The binder covers a surface of a Streptomycetaceae HAD family hydrolase made up of one helix face, with aromatic and small side chains beside an arginine, and the polar loops next to it. Every structure and every effect on binding described here comes from computation, with no experimental measurement behind it.

Target sequence: MNRHPEPLLLIDLDHTLVERDGGADAWTPAFCTTHGLPADAAPTVFTLFRADPSPTGFTRIAAHYGLTHTGRALWDAHVAHEAARTHLLPGVPDALATLREAGWTIAVVTNGHTDIQRAKLARTGLLPAVDAVCVSEEAGARKPAPEIFHLAAARLGRTLTPADWMVGNNPATDICGAHATGLRSIWITPAPPPPLPPSHPAPTHTAPDTPAAAALLLATP

Starting minibinder, 66 residues: SALDDYKDFVRKIAKDFLADQDYSAENFRDREGIFFKGLKEMAKVMGVPESLVASVIEEVLDELFN

The predicted pose of the binder on its target:
């Protein structure tokens, strides 16, 4: 086997490799039940959390509702809850394994909090399935900024080339970031794709899911 | 002022959230949605009349998209 690690795939996490049960706010009813809050507190809990998604933000939530738990304890429980409601999308493990067997190097590039994103990867078994993980909080840069894509490659001892790929579902971060970095891209989106603003860069391909994106990558020399 | 502080809070929420694909400007306008309801409750907490919530949301969205 004379293949070398030529093709590099940068790939998104949320809505590309994993999905969560319910929407972004779906944890708030459980939070209210657990802490004896009325169900109609959920919008305030969500709003306070989104203003500062951190142990400090939970300290403020605890103060607002008179909870005795520390912000750290509430944060750790939240991280565990978010990981527990995360599941692999259909066909993802096989698609990643097939790409790696074909010689692809794969790095996850994800915007989010380090604790939450790494807990998702651990819970779903994705950590051994990929070659690197780059989370925006720990990286100090976020998609679409080119810096996070370069950092992800650097973690693998690589320099990005125009032959490398970004795959993700978010046009504003994944596709714009790929364009700004000089990468080819696959936009994960239902068919037919929703329209993009006129100034938005075009992805190289679209695909309905990661297995379909993997098939496109495998067909590329 | 209380209103200025509330506007800053709404800007922070809107700017960071609208980068998230799960949500759009219309999620903020939806009076039955979690964002609008949460921003109404925060207006009470911050001493801002609830009648101003919709106009603050529109002002902030206009700033972000214009």
């Amino acid at each position: 086997m004379n293949r070398h690690p030529e093709p590099l795939l940068l790939i998104d996490l949320d809505h590309t490799l994993v999905e969560r049960d319910g929407g972004a706010d779906a944890w708030t009813p459980a939070f209210c039940t657990t802490h004896g809050l009325p169900a109609d507190a959920a919008p305030t809990v969500f709003t306070l959390f989104r203003a500062d998604p951190s142990p400090t933000g939970f300290t403020r939530i605890a103060a607002h509702y008179g909870l005795t738990h520390t912000g750290r304890a509430l944060w750790d429980a939240h991280v565990a809850h978010e990981a527990a409601r995360t599941h692999l999308l259909p066909g993802v493990p096989d698609a990643l394994a097939t790409l790696r067997e074909a010689g692809w190097t794969i790095a996850v590039v994800t915007n989010g909090h380090t604790d939450i994103q790494r807990a998702k990867l651990a819970r779903t078994g994705l950590l051994p399935a990929v070659d690197a993980v780059c989370v925006s909080e720990e990286a100090g840069a976020r998609k679409p900024a080119p810096e996070i894509f370069h950092l992800a490659a650097a973690r693998l001892g690589r320099t990005l080339t125009p032959a490398d790929w970004m795959v993700g579902n978010n046009p504003a971060t994944d596709i714009c970031g790929a364009h700004a970095t000089g990468l080819r891209s696959i936009w994960i989106t239902p068919a037919p794709p929703p329209p993009l603003p006129p100034s938005h860069p075009a992805p190289t391909h679209t695909a309905p899911d990661t297995p379909a994106a993997a098939a496109l990558l495998l067909a590329t020399p | 002022s209380a209103l200025d502080d509330y506007k800053d809070f709404v800007r922070k929420i809107a700017k960071d959230f609208l980068a998230d694909q799960d949500y759009s400007a219309e999620n903020f306008r939806d009076r039955e949605g979690i964002f609008f309801k949460g921003l109404k409750e925060m207006a009470k907490v911050m001493g801002v009349p609830e009648s101003l919530v919709a106009s603050v949301i529109e002002e902030v969205l206009d700033e972000l998209f214009n």

In the starting model, the binder's first helix lays F9, I13 and F17 across target F46, T47, R50 and A51. In the following loop, binder D20 and D22 form salt bridges with target R50 and R20, respectively. From the binder's third helix, I34 and F35 meet target F46, while M42 and V45 reach target L48 and H64. This design is the current lead at the outset, and each candidate is built on the current lead and compared with it.

The first candidate combines D22S and V45A, and the predicted effect is negative. Serine cannot reproduce the salt bridge from binder D22 to target R20, and alanine offers less surface than V45 to target H64. Either loss could matter, but the candidate cannot be placed reliably on the target, so its contacts are unknown. Neither change is kept.

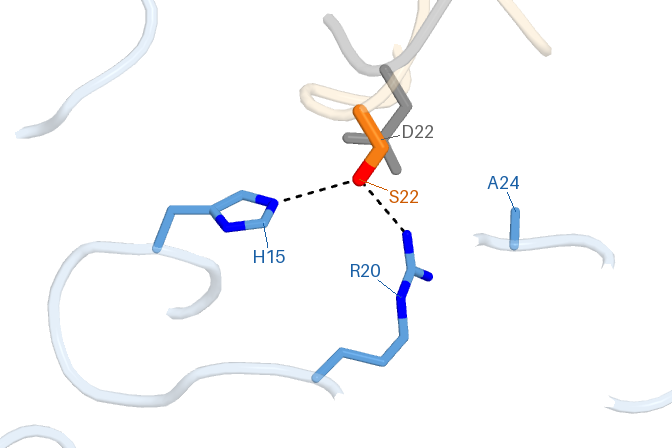
Binder change D22S, with the old side chain in gray, the new one in orange, and target H15, R20 and A24 in blue. Each close-up shows one of several predicted models, with close polar atoms joined by dashes; the text counts only contacts that most of the models share.

Q21I gives a poorer predicted binder. The binder's glutamine rests against target N170, whereas isoleucine only grazes target N169, N170 and P171. A branched hydrocarbon is probably a poor partner for this asparagine-lined loop, and Q21 stays.

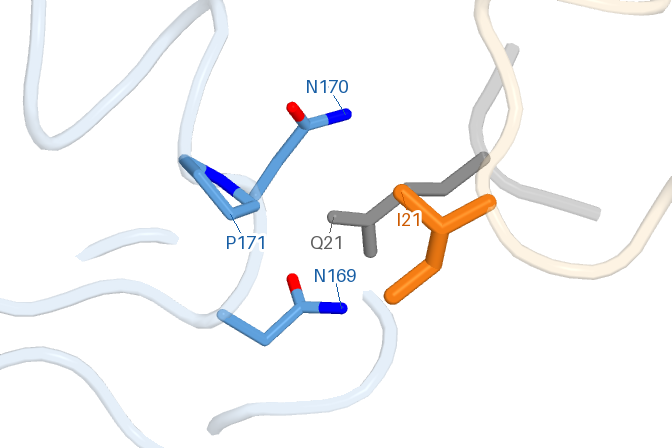
Binder change Q21I beside target N169, N170 and P171.

Together, F17Y and D22N are computed to be strongly unfavorable. In the current lead, binder F17 lies against target F46 and R50, and binder D22 pairs with target R20. Tyrosine adds a hydroxyl to the ring, while asparagine keeps the shape of aspartate but removes its charge. No dependable model of the complex emerges, and this pair alone cannot show which change is responsible.

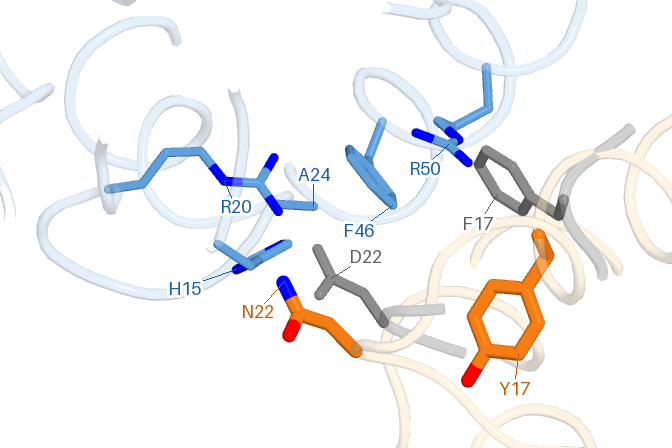
Binder changes F17Y and D22N with target H15, R20, A24, F46 and R50.

With E41L, in the binder's third helix, the predicted effect is large and negative. The glutamate makes only glancing contact with target T44, and the leucine variant has no trustworthy placement, so the contacts do not explain the drop. Replacing a charged side chain with a greasy one may disturb the charge balance or the way the helix sits. E41 is retained.

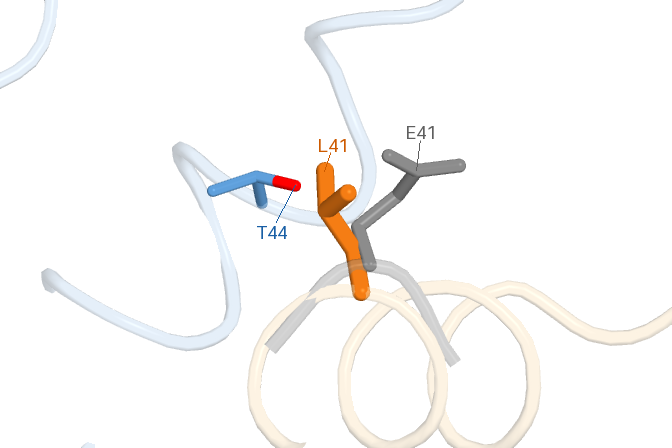
Binder change E41L near target T44.

The candidate carrying F17V and G38S is a poorer predicted binder. The first change shrinks the side chain facing target F46 and R50. The second adds a side chain where the binder's glycine skims target P43, T44 and T47, and where room may be limited. The new binding arrangement is uncertain, so the two effects cannot be separated here, and the pair is dropped.

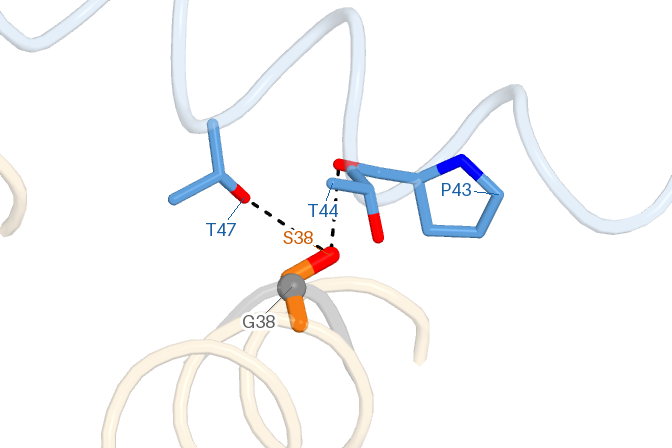
Binder change G38S opposite target P43, T44 and T47.

F9M leaves predicted binding about the same. The binder's phenylalanine touches target T47 and A51, and methionine holds on to A51 only. Elsewhere, binder Q21 picks up a hydrogen bond to target N169. A flexible hydrophobic side chain seems an adequate substitute for the ring, but with no advantage to it, the current lead keeps F9.

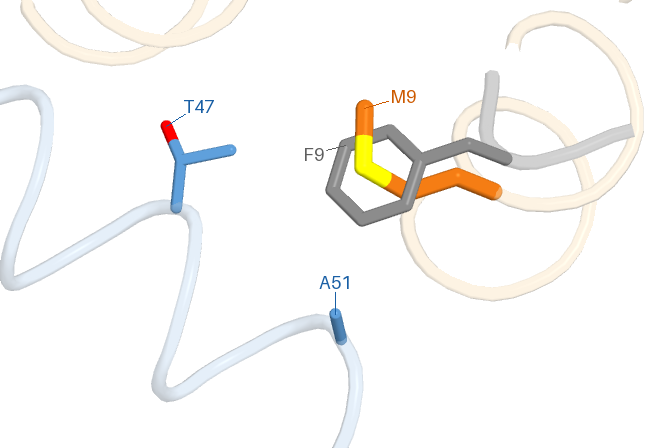
Binder change F9M with target T47 and A51.

M42L is computed to be unfavorable. Binder M42 sits against target L48, while leucine scarcely reaches T47 and L48, and binder F9 also loses its contact with target T47. The longer, unbranched methionine plausibly spans a gap that leucine cannot fill, even though both are hydrophobic.

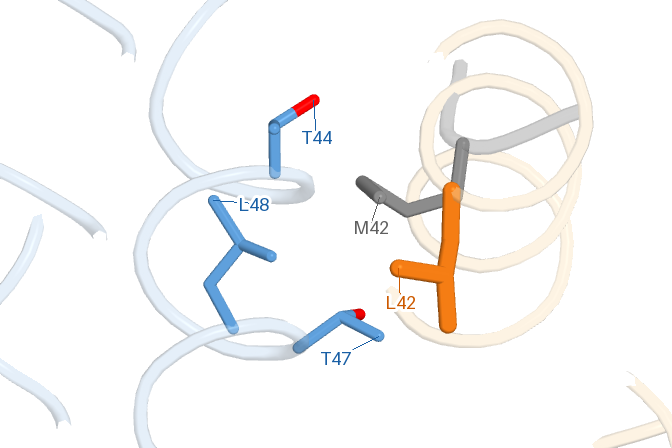
Binder change M42L facing target T44, T47 and L48.

Pairing D22Q with M42L produces a much poorer predicted binder. The changes remove the charge that pairs with target R20 and the methionine that meets target L48, and the resulting complex is too uncertain to inspect. Because M42L alone costs less, D22Q probably adds a penalty of its own, in line with the other candidates that neutralize this position. The starting design remains the current lead.

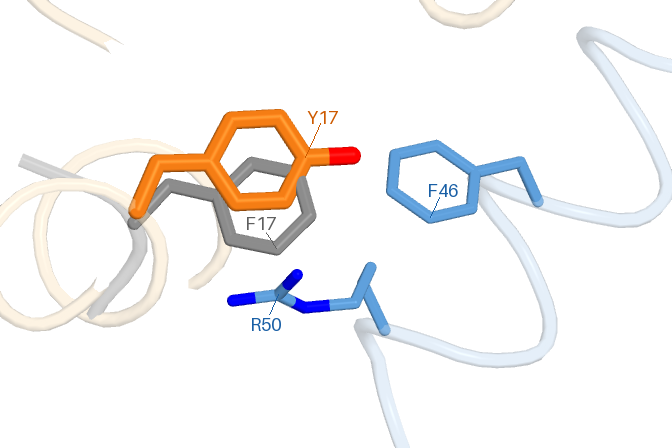
Binder change F17Y with target F46 and R50.

That comparison skips a candidate that falls between the two in order: F17Y alone, whose predicted effect is neutral. Tyrosine lies against target F46 and R50 just as phenylalanine does, so the hydroxyl appears to be tolerated without being useful, and it is not kept. This points to D22N as the likelier source of the large loss in the earlier F17Y and D22N pair. Taken with the D22Q and M42L candidate that follows it, the result suggests that neither amide can stand in for the binder's aspartate.

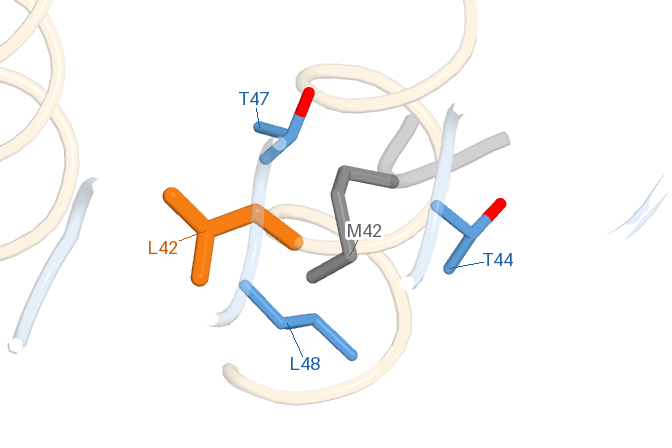
Binder change M42L, from the candidate that also carries D22Q, with target T44, T47 and L48.

For F35I, the predicted effect is positive. The binder's phenylalanine leans on target F46, while isoleucine in this model only brushes target T47, so direct contact does not account for the gain. One possibility is that a smaller side chain lets its neighbors settle more comfortably around F46. This candidate becomes the current lead, and I35 is carried forward.

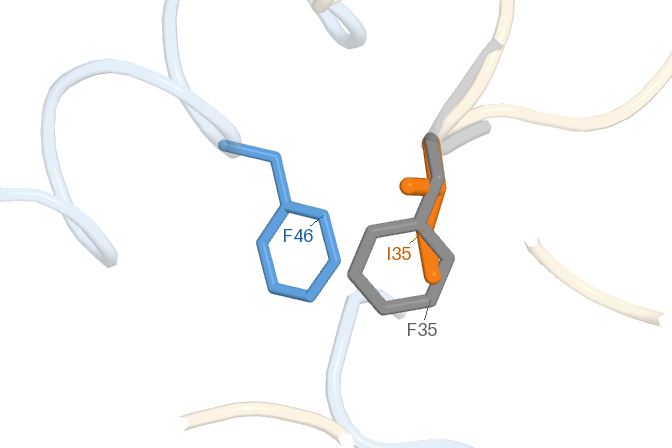
Binder change F35I next to target F46.

Y23F makes no appreciable difference to predicted binding. In the current lead, binder Y23 contacts target A24 and F46, and phenylalanine preserves both contacts. The ring therefore seems to do most of the work in this setting, with little owed to the hydroxyl. Y23 stays in place.

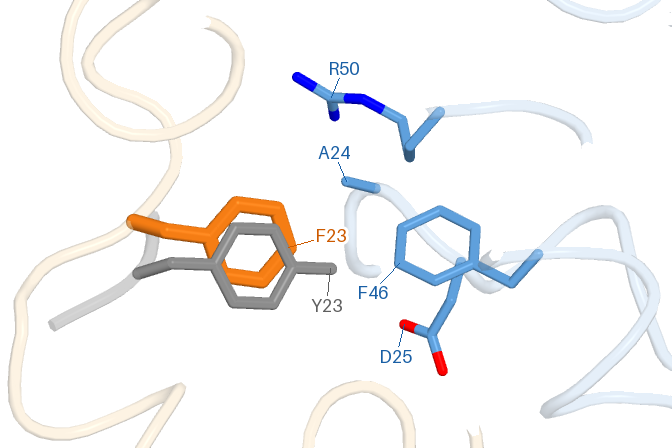
Binder change Y23F among target A24, D25, F46 and R50.

F17V, made on the design that carries I35, yields a much better predicted binder. Valine still meets target F46 and R50, and new contacts appear around it: binder I13 with target T47, binder Q21 with target H15, and binder D22 with target A24. The hydrogen bond from binder K12 to the backbone of target A51 is lost. Removing the bulky ring may let the first helix and the loop sit closer to the target. The result also casts suspicion on G38S in the earlier pair, although that candidate still had F35. The current lead now holds V17 and I35.

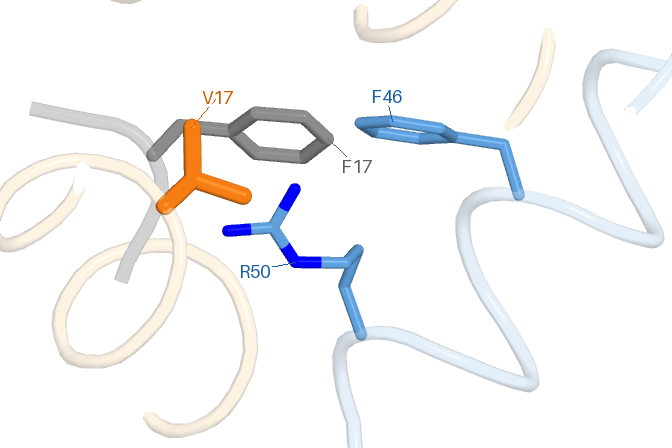
Binder change F17V against target F46 and R50.

A19I with V45R is computed to be unfavorable. Binder A19 is only marginally in touch with target R142, whereas isoleucine rests on target N111, and arginine replaces the packing of V45 against target H64 with a hydrogen bond. Binder K12 and Y23 gain hydrogen bonds to the target backbone at A51 and D25, and binder I34 reaches target T28. However, binder Q21 loses its packing with target H15 and N170 and its hydrogen bond to N170. That loss may outweigh the additions, though neither change can be singled out, and both are discarded.

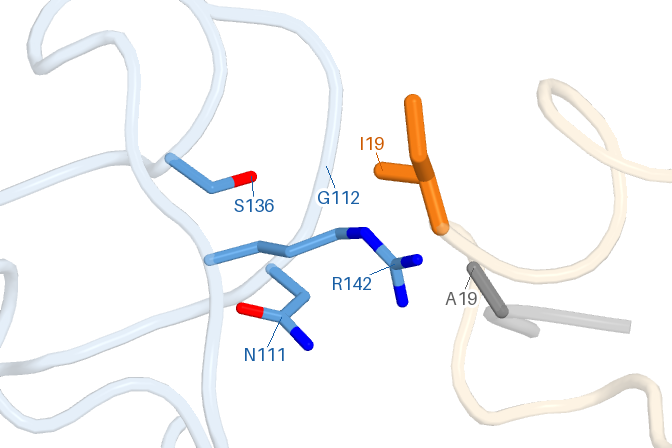
Binder change A19I with target N111, G112, S136 and R142.

The I13F candidate is predicted to bind about as well as the current lead. Isoleucine covers target T47, R50 and A51, while phenylalanine exchanges A51 for F46. Binder I34 gains target T28 and binder M42 shifts from target L48 to T47, but binder V17 and V45 come away from target F46 and H64, respectively. The larger ring appears to redistribute the packing without improving it, and it is not adopted.

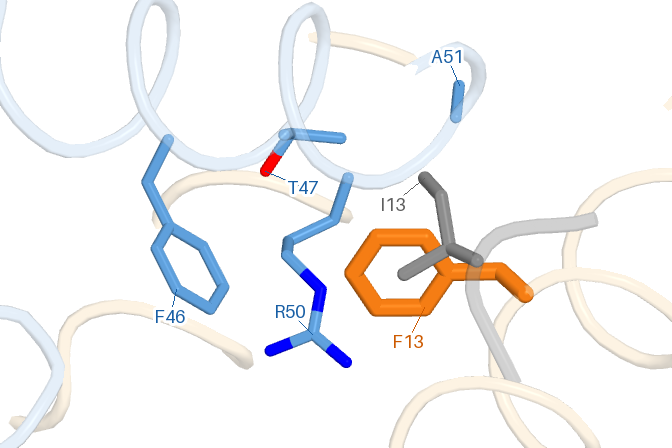
Binder change I13F over target F46, T47, R50 and A51.

Q21D is computed to be roughly neutral. Like glutamine, aspartate nestles against target H15 and N170 and hydrogen-bonds to target N169 and N170. It gives up a hydrogen bond to the backbone of target D14 and brings its negative charge near target D12, with no evident net cost. Set beside Q21I, this suggests that pairing with the asparagines matters more than side-chain length. The current lead keeps Q21.

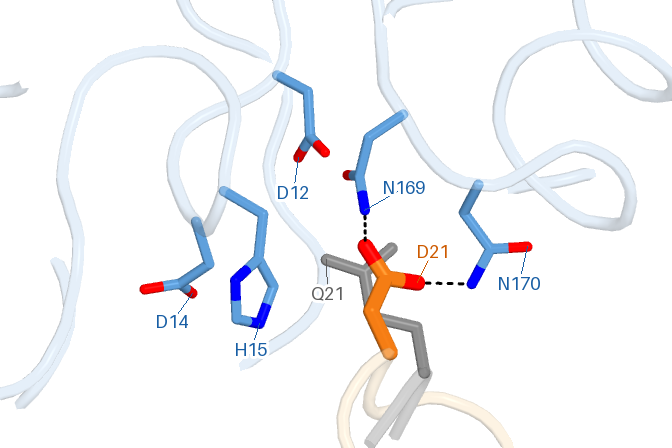
Binder change Q21D with target D12, D14, H15, N169 and N170.

Combining I13V and F65L has a positive predicted effect. Valine retains the contacts of isoleucine with target T47, R50 and A51, and binder Y23 gains a hydrogen bond to the backbone of target D25. Position 65, in the binder's fourth helix, has no persistent contact with the target as either residue. A closer fit at position 13 is plausible, but so is an indirect effect through the binder's fold, and neither change is tested alone. Both are carried forward.

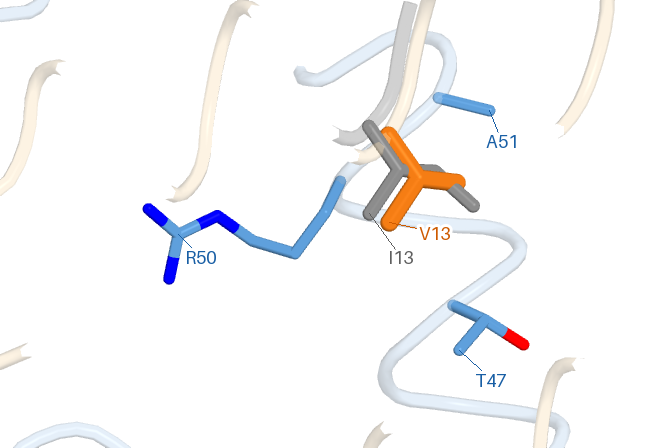
Binder change I13V with target T47, R50 and A51.

The best design of the series carries I13V, F17V, F35I and F65L, and is a much better predicted binder than the start.

Its sequence: SALDDYKDFVRKVAKDVLADQDYSAENFRDREGIIFKGLKEMAKVMGVPESLVASVIEEVLDELLN

Its interface is modelled with confidence. Binder D16 and D20 both form salt bridges with target R50, while binder D22 pairs with target R20 and hydrogen-bonds to target H15. Target F46 is surrounded by binder V17, Y23, I34 and, in this model, I35, and binder L39 rests on target T47.

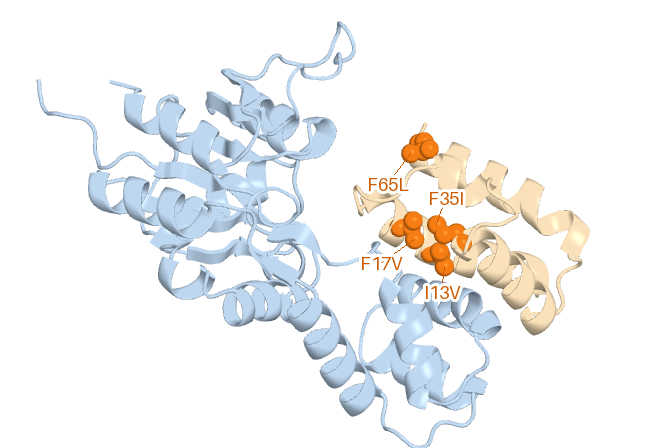
The whole final complex, with the target in pale blue, the binder in pale orange, and side chains that differ from the start as orange spheres.

Against this target, the predictions favor a compact hydrophobic face over target F46, T47 and A51, bordered by acidic residues for the arginines. That means modest branched side chains at binder positions 17 and 35 in preference to phenylalanine. Position 13 tolerates several hydrophobic sizes, with valine in the best design, position 9 accepts phenylalanine or methionine, and position 23 accepts tyrosine or phenylalanine. Methionine is preferred to leucine at binder position 42 for reaching target L48.

On the polar side, the favored design has aspartates at binder positions 16 and 20 for target R50, although neither is varied here, an aspartate at 22 for target R20, and glutamine or aspartate at 21 for target N169 and N170. The predictions argue against isoleucine at binder position 21 and leucine at 41. On the weaker evidence of paired changes, they also argue against adding a side chain at G38, combining A19I with V45R, and removing the negative charge at position 22.